# Substitutions in a minibinder for a cofactor biosynthesis protein

The target, a bacterial dinitrogenase iron-molybdenum cofactor biosynthesis protein: MKVIVTSEGKNLDSKVDQRFGRAKYFMLVDTDTMEYQVIDNEAVSQGGGAGVKAAQITIDSGAKVLLTGNVGPNAYEVLKSGGMDIIVGVNGTIREAIQKFKSGELKSEGGPNVASHHGLQ

The starting binder, 88 residues long: PTPEEIAEALQEIEEALQKQPGYEESDLWRQERVVRTLLRWEEAGAGNSEETGSPDELMRFALRRLRRRLRRQRRLMPRRVRRLFGVN

In silico complex, binder last:
Amino acid sequence: MKVIVTSEGKNLDSKVDQRFGRAKYFMLVDTDTMEYQVIDNEAVSQGGGAGVKAAQITIDSGAKVLLTGNVGPNAYEVLKSGGMDIIVGVNGTIREAIQKFKSGELKSEGGPNVASHHGLQ
Amino acid sequence: PTPEEIAEALQEIEEALQKQPGYEESDLWRQERVVRTLLRWEEAGAGNSEETGSPDELMRFALRRLRRRLRRQRRLMPRRVRRLFGVN
């Protein structure tokens, strides 16, 4: 199965990047072989809409599951439109995240974990 | 292309893909669904925001990816779709 993970670096011992739209890299990992491909997040340098553009990039990768820290509501909608299963709140290294996914330990949420009104107090 | 032309083409793409077993798993189908979402946002009058940015930029970004997917499956696509997106 192909899984995509937001990553701070280019190897499996890198930390999961907690930012979906502004993540430095996407790691496309085959969970059966542990082979992986690093994808630069081209959306990070393109101004507004980074979350939605990142969603399009990850859907374009062919991955069926996204592991990441936080996802905004509009990016979440686009990811779901593209048939992505989304797991948020993922921590640790890429290797640890994939191991937890394969064991069934990771919990998926039914919605975004960053509200559209973030910062309203 | 106009939003109306895009919407008509997406319907034709969907009909062509539905003739293939497992079409829902295809990269073209997934990208087609993304473009439909962006069209819905434009019809609802979505403005610029930090998360969405410019609707025109998002649509151009999405259509570029759709075109790449169409080129790989162009033999399955109606001529009208191929002409609209410039795939031979």

The site centred on two helical stretches of the target, A50 to D60 and P73 to G82, with glycine-rich loop segments nearby. The binder met it with helix 2, helix 3 and the loop between them. Each mutant was built on the best design so far, called the reference, and compared with it. All structures and binding effects here came from computation rather than experiment.

## Helices 2 and 3

The first mutant combined W41→L and R65→Q. In helix 2, W41 had packed against target V52, N74, E77 and V78 and hydrogen-bonded to E77. In helix 3, R65 had formed a salt bridge with target E42 and rested on D60. The mutant's predicted affinity came out far ahead of the starting design's, and it became the reference. L41 touched only target N74, Q65 lay against target Q56, and binder Q31 gained a hydrogen bond to Q56. Smaller side chains may have let the helices settle better, though neither substitution was tested alone.

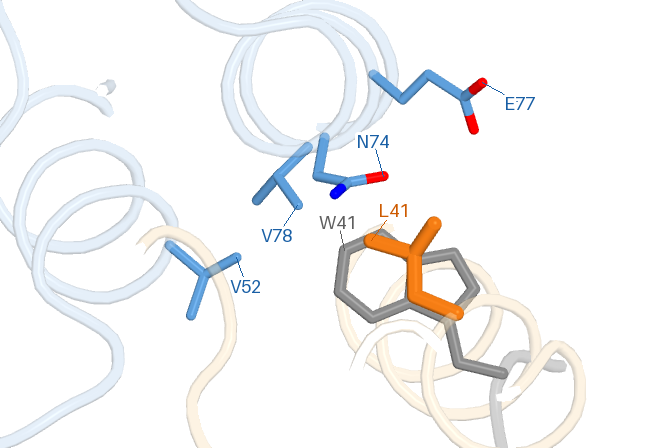
W41→L beside target V52, N74, E77 and V78, with the old side chain gray, the new one orange and target residues blue. In every panel, a dashed line is a polar contact in that particular model; only those that persist from model to model count as bonds in the text.

Next came L41→M with A62→F. L41 had rested on target N74, while A62, in helix 3, had no steady contact. Carrying both, the binder was predicted to be greatly impaired relative to the reference. M41 kept the N74 contact, and F62 reached target V52 and Q56. The ring may have crowded the interface, but this pair could not apportion the blame.

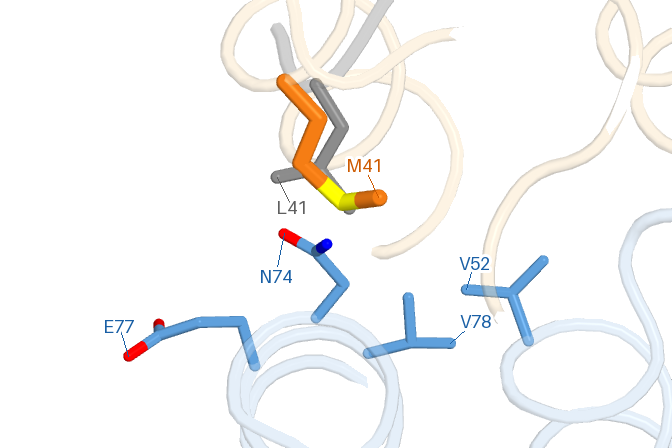
L41→M beside target V52, N74, E77 and V78.

E42→Y replaced a helix 2 glutamate with no stable hold on the target. Checked in silico, it looked like an upgrade and became the reference. Y42 made no steady contact either, so the contacts did not explain the gain.

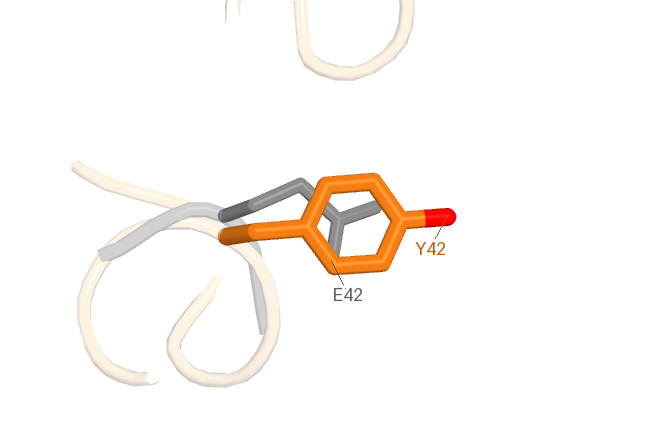
E42→Y, with no target residue close enough to draw.

L28→A and V35→L changed two more helix 2 residues without lasting target contacts. This mutant was a weaker predicted binder than the reference. Neither new side chain engaged the target, but binder R30 left target I59 and binder R69 lost its salt bridge to target D60, suggesting a shift in how the helices sat.

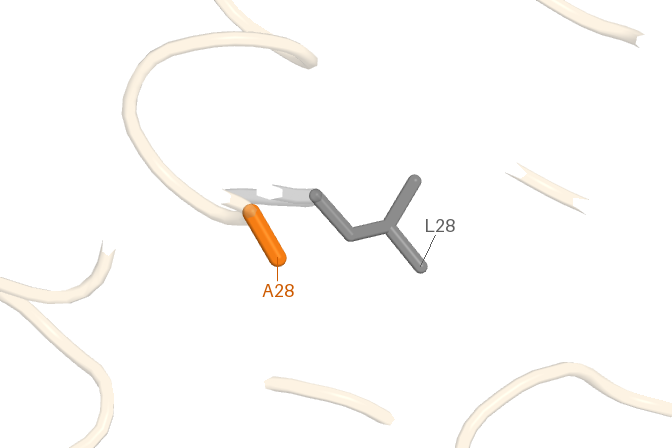
L28→A, with no target residue within drawing range.

## The connecting loop and the helices around it

One mutant brought together V34→A, E51→S, E57→D and F61→S. V34 had grazed target Q56, I59, V78, S81 and G82, and E57 had brushed target G48. F61 had packed on target V52, K53 and Q56. In the loop, E51 had paired its backbone with target G51 and V52, lain against G72 and N74, and hydrogen-bonded to N74 and A75. Together, the substitutions were a large setback for predicted binding. No reliable bound arrangement emerged. Shortening both E51 and F61 probably removed important support, though individual effects were not separable.

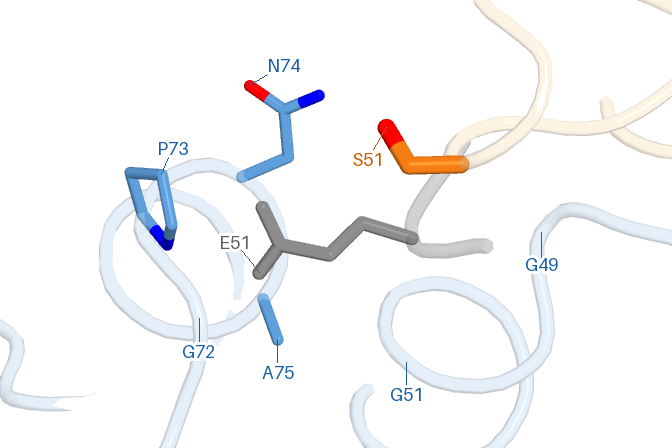
E51→S beside target G49, G51, G72, P73, N74 and A75.

V35→L was then tried alone, at a position that had not engaged the target. With it, the binder was expected to grip less well than the reference. L35 also made no steady contact, leaving the cause unclear, but this substitution could have accounted for the earlier loss alongside L28→A.

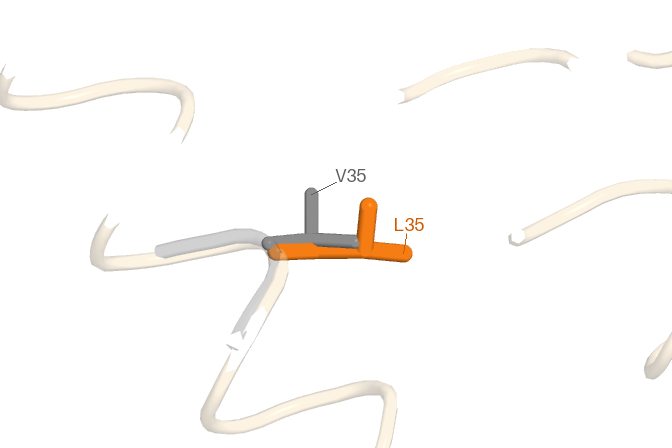
V35→L, with no target residue near enough to show.

E14→K was paired with Q65→R. E14, in helix 1, had no regular target partner, whereas Q65 had lain on target Q56. Computed affinity fell far behind the reference. K14 remained unengaged, R65 formed a salt bridge with target D60, and binder Q31 lost its hydrogen bond to target Q56. Together with the first mutant, this suggested that glutamine suited position 65 better than arginine, although both comparisons involved a second change.

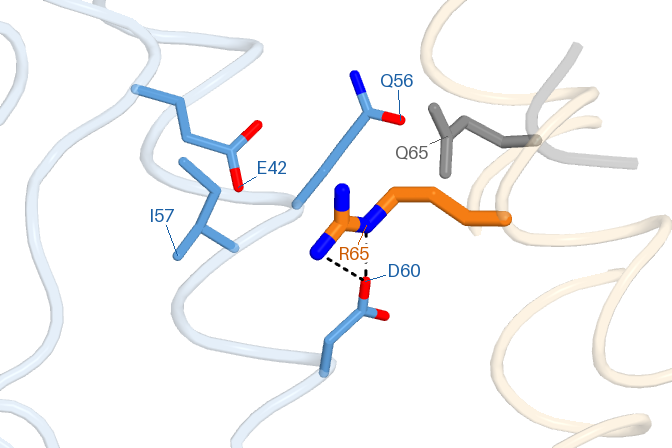
Q65→R beside target E42, Q56, I57 and D60.

D27→E lengthened an acidic helix 2 residue that had no consistent target contact. Carrying it, the binder was essentially unchanged in predicted binding, and the reference stayed. E27 kept the charge and likewise found no partner.

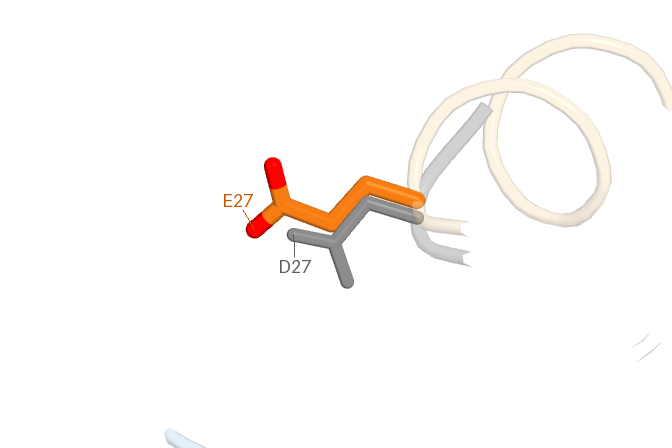
D27→E, with no target residue close enough to draw.

L41→S and E51→F altered two neighbours of target N74: the leucine that rested on it and the glutamate that hydrogen-bonded to it and to A75. In silico, the pair looked like a severe downgrade. The complex could not be modelled with confidence. A phenyl ring cannot replace a carboxylate's hydrogen bonds, and serine offers little packing surface, so either could have contributed.

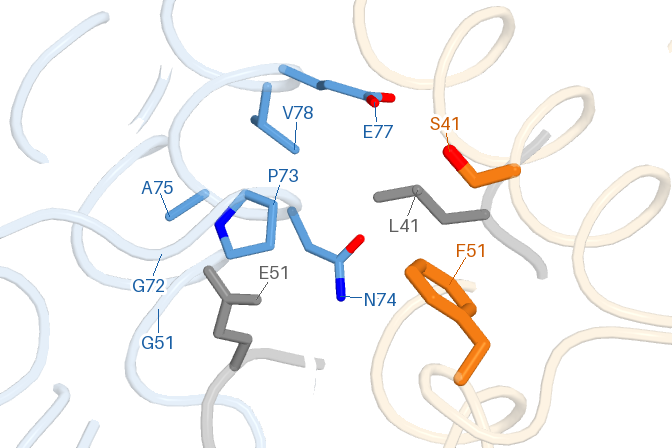
E51→F and L41→S, laid onto the reference pose near target G51, G72, P73, N74, A75, E77 and V78.

R33→K accompanied L41→H in helix 2. R33 had only skimmed target S81, and L41 had packed on target N74. This mutant was about level with the reference in predicted binding and was not kept. K33 still skimmed S81. H41 packed on N74 and hydrogen-bonded to it and to target E77, while binder E51 lost a hydrogen bond to N74. The new polar contacts may simply have offset what was lost.

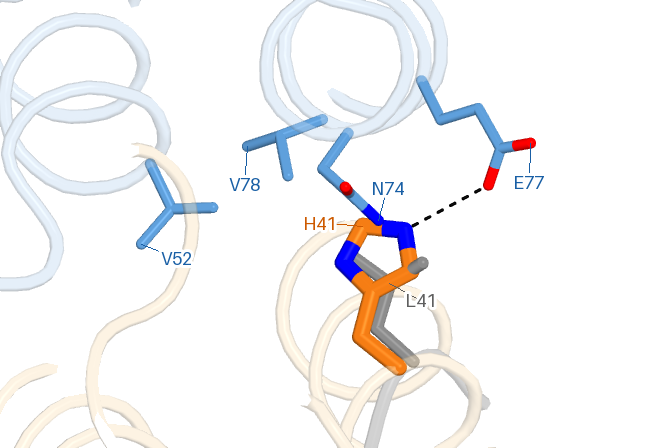
L41→H beside target V52, N74, E77 and V78.

## The helical faces and their edges

A62→F was tested by itself, replacing the small helix 3 residue that made no steady contact. It was a major setback for computed binding. F62 again packed on target V52 and Q56, while neighbouring binder F61 lost V52. The added ring seemed to compete for space already well used. This loss also meant that L41→M could not be judged from the earlier pair.

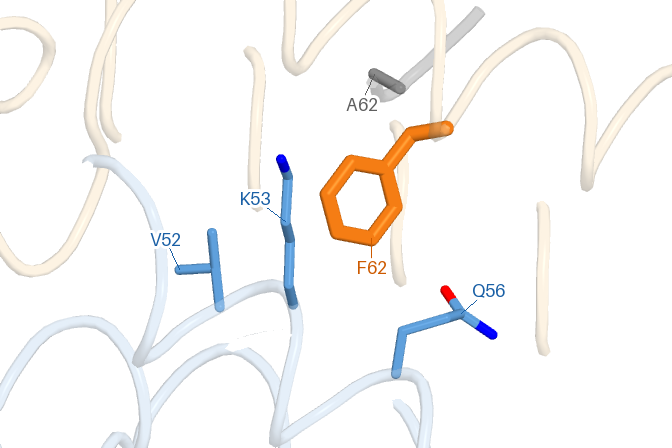
A62→F beside target V52, K53 and Q56.

E24→R reversed the charge of a binder loop residue with no lasting target contact. The binder was predicted to grip about as well as the reference, which was retained. R24 found no partner either, so charge seemed to matter little there.

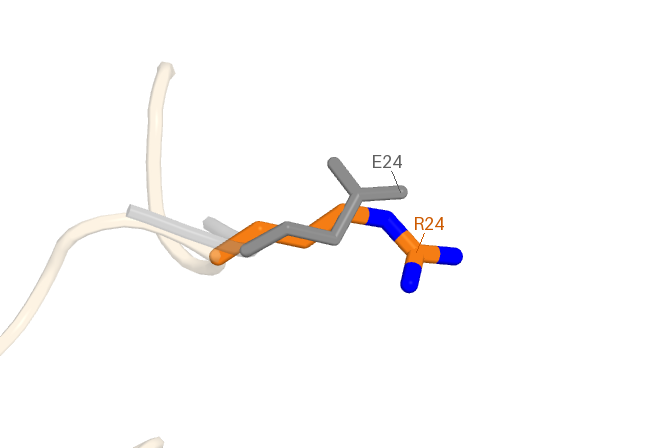
E24→R, with no target residue within drawing range.

Q31→L was combined with E32→Y in helix 2. Q31 had hydrogen-bonded to target Q56, while E32 had no steady partner. Predicted affinity came out well behind the reference, by a large margin. L31 only grazed target Q56, I59 and D60, and Y32 stayed unengaged. Losing an amide beside polar target residues was a plausible cause, though the tyrosine could not be excluded.

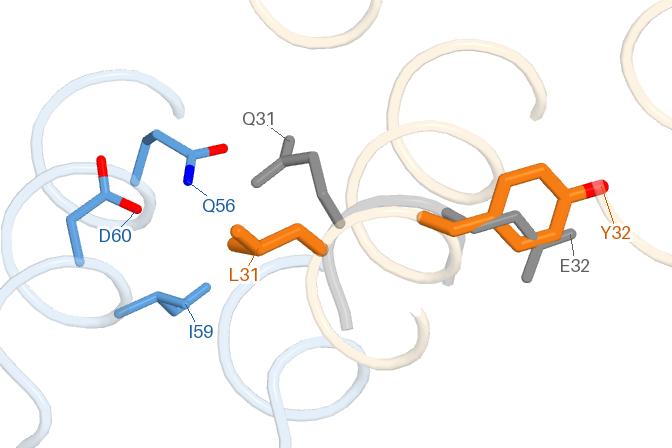
Q31→L and E32→Y near target Q56, I59 and D60.

## The loop and the contacts near target D60

E51→K changed only the loop glutamate that had bonded to target G51, V52, N74 and A75. Carrying it, the binder was heavily impaired in modelled binding. K51 lost that network and merely brushed target G49. Target N74 and A75 lay at the start of a helix, where exposed backbone NH groups favor a negative hydrogen-bond acceptor. Glutamate could probably fill that role as lysine, serine and phenylalanine could not.

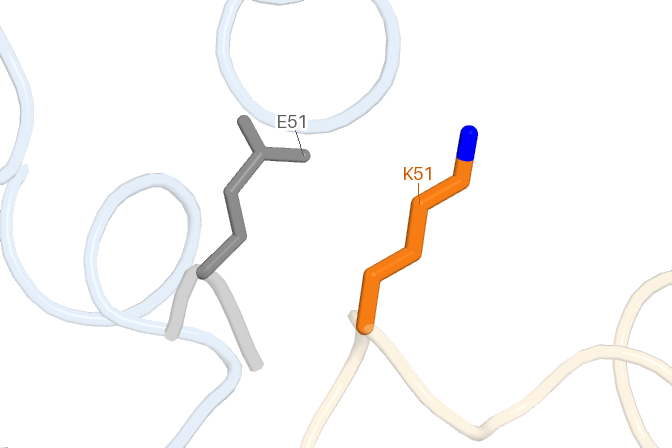
E51→K, with the old binder laid onto the new pose and no target residue close enough to draw.

Another mutant combined T37→I in helix 2 with G47→N, S49→V and E50→K in the loop. T37 had packed on target E77, V78 and S81 and hydrogen-bonded to S81. G47 had brushed target N74, and S49 target G49. E50 had formed a salt bridge with target R22 and backbone bonds with G49 and A50. Checked computationally, the set looked like a steep downgrade. No dependable pose was found. Charge reversal near target R22, loss of the threonine hydroxyl and a stiffer loop were all possible causes.

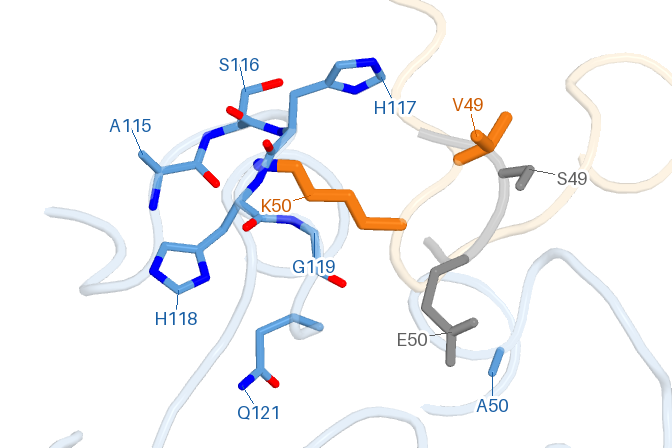
E50→K and S49→V, laid onto the reference pose near target A50, A115 to G119 and Q121.

D27→E and L28→A were combined with R69→Q and Q73→H in helix 3. Of the old residues, only R69 had a steady contact, a salt bridge with target D60. This mutant was a stronger predicted binder and became the reference. Q69 lost the bridge, A28 and H73 made no steady contact, and E27 sat near the like-charged D60. Binder Q31 gained a hydrogen bond to D60, which may have helped, but no single substitution could be credited.

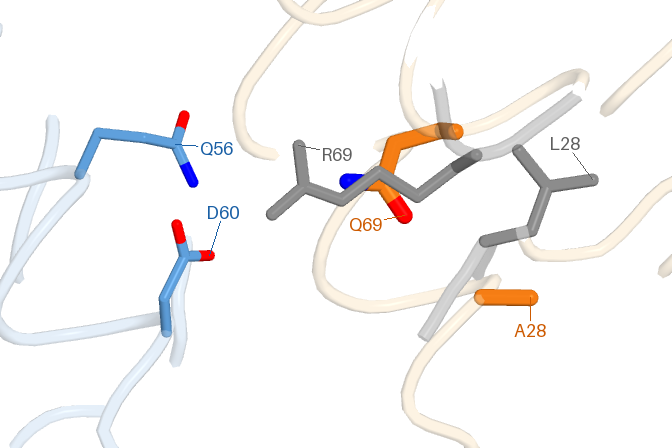
R69→Q and L28→A near target Q56 and D60.

## What the target favored

That last mutant was the best design, predicted to bind far better than the start and modelled with a confident interface. It carried D27→E, L28→A, W41→L, E42→Y, R65→Q, R69→Q and Q73→H.

Its sequence: PTPEEIAEALQEIEEALQKQPGYEESEAWRQERVVRTLLRLYEAGAGNSEETGSPDELMRFALRQLRRQLRRHRRLMPRRVRRLFGVN

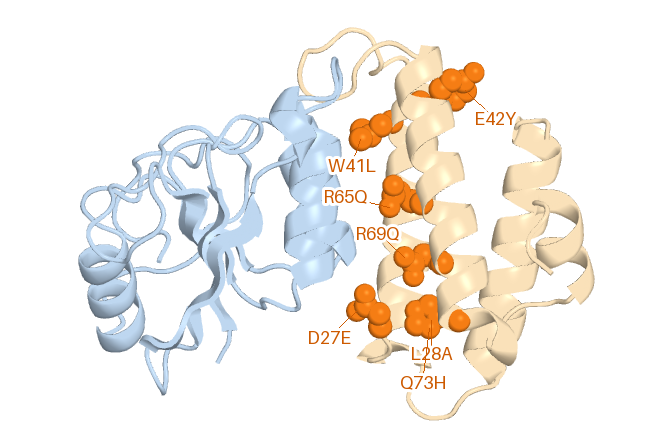
The whole final complex, with the target pale blue, the binder pale orange and side chains that differ from the start as orange spheres.

The predictions most clearly favored glutamate at binder position 51, against target N74 and A75. They also favored a small residue at 62, valine over leucine at 35 and tyrosine over glutamate at 42, the last two for reasons the contacts did not reveal.

Support from combined substitutions was less direct. It pointed to an acidic E50 for target R22, an aromatic F61 over target V52, K53 and Q56, and the hydroxyl of T37 at target S81. It favored leucine or histidine at 41 beside target N74, and neutral amides at 31 and 65 beside target Q56. Binder R68 kept a salt bridge to target D60, but was never varied.

The predictions argued against disturbing the loop's hydrogen bonds, adding bulk beside binder F61, or assuming that more salt bridges to target D60 would mean tighter binding.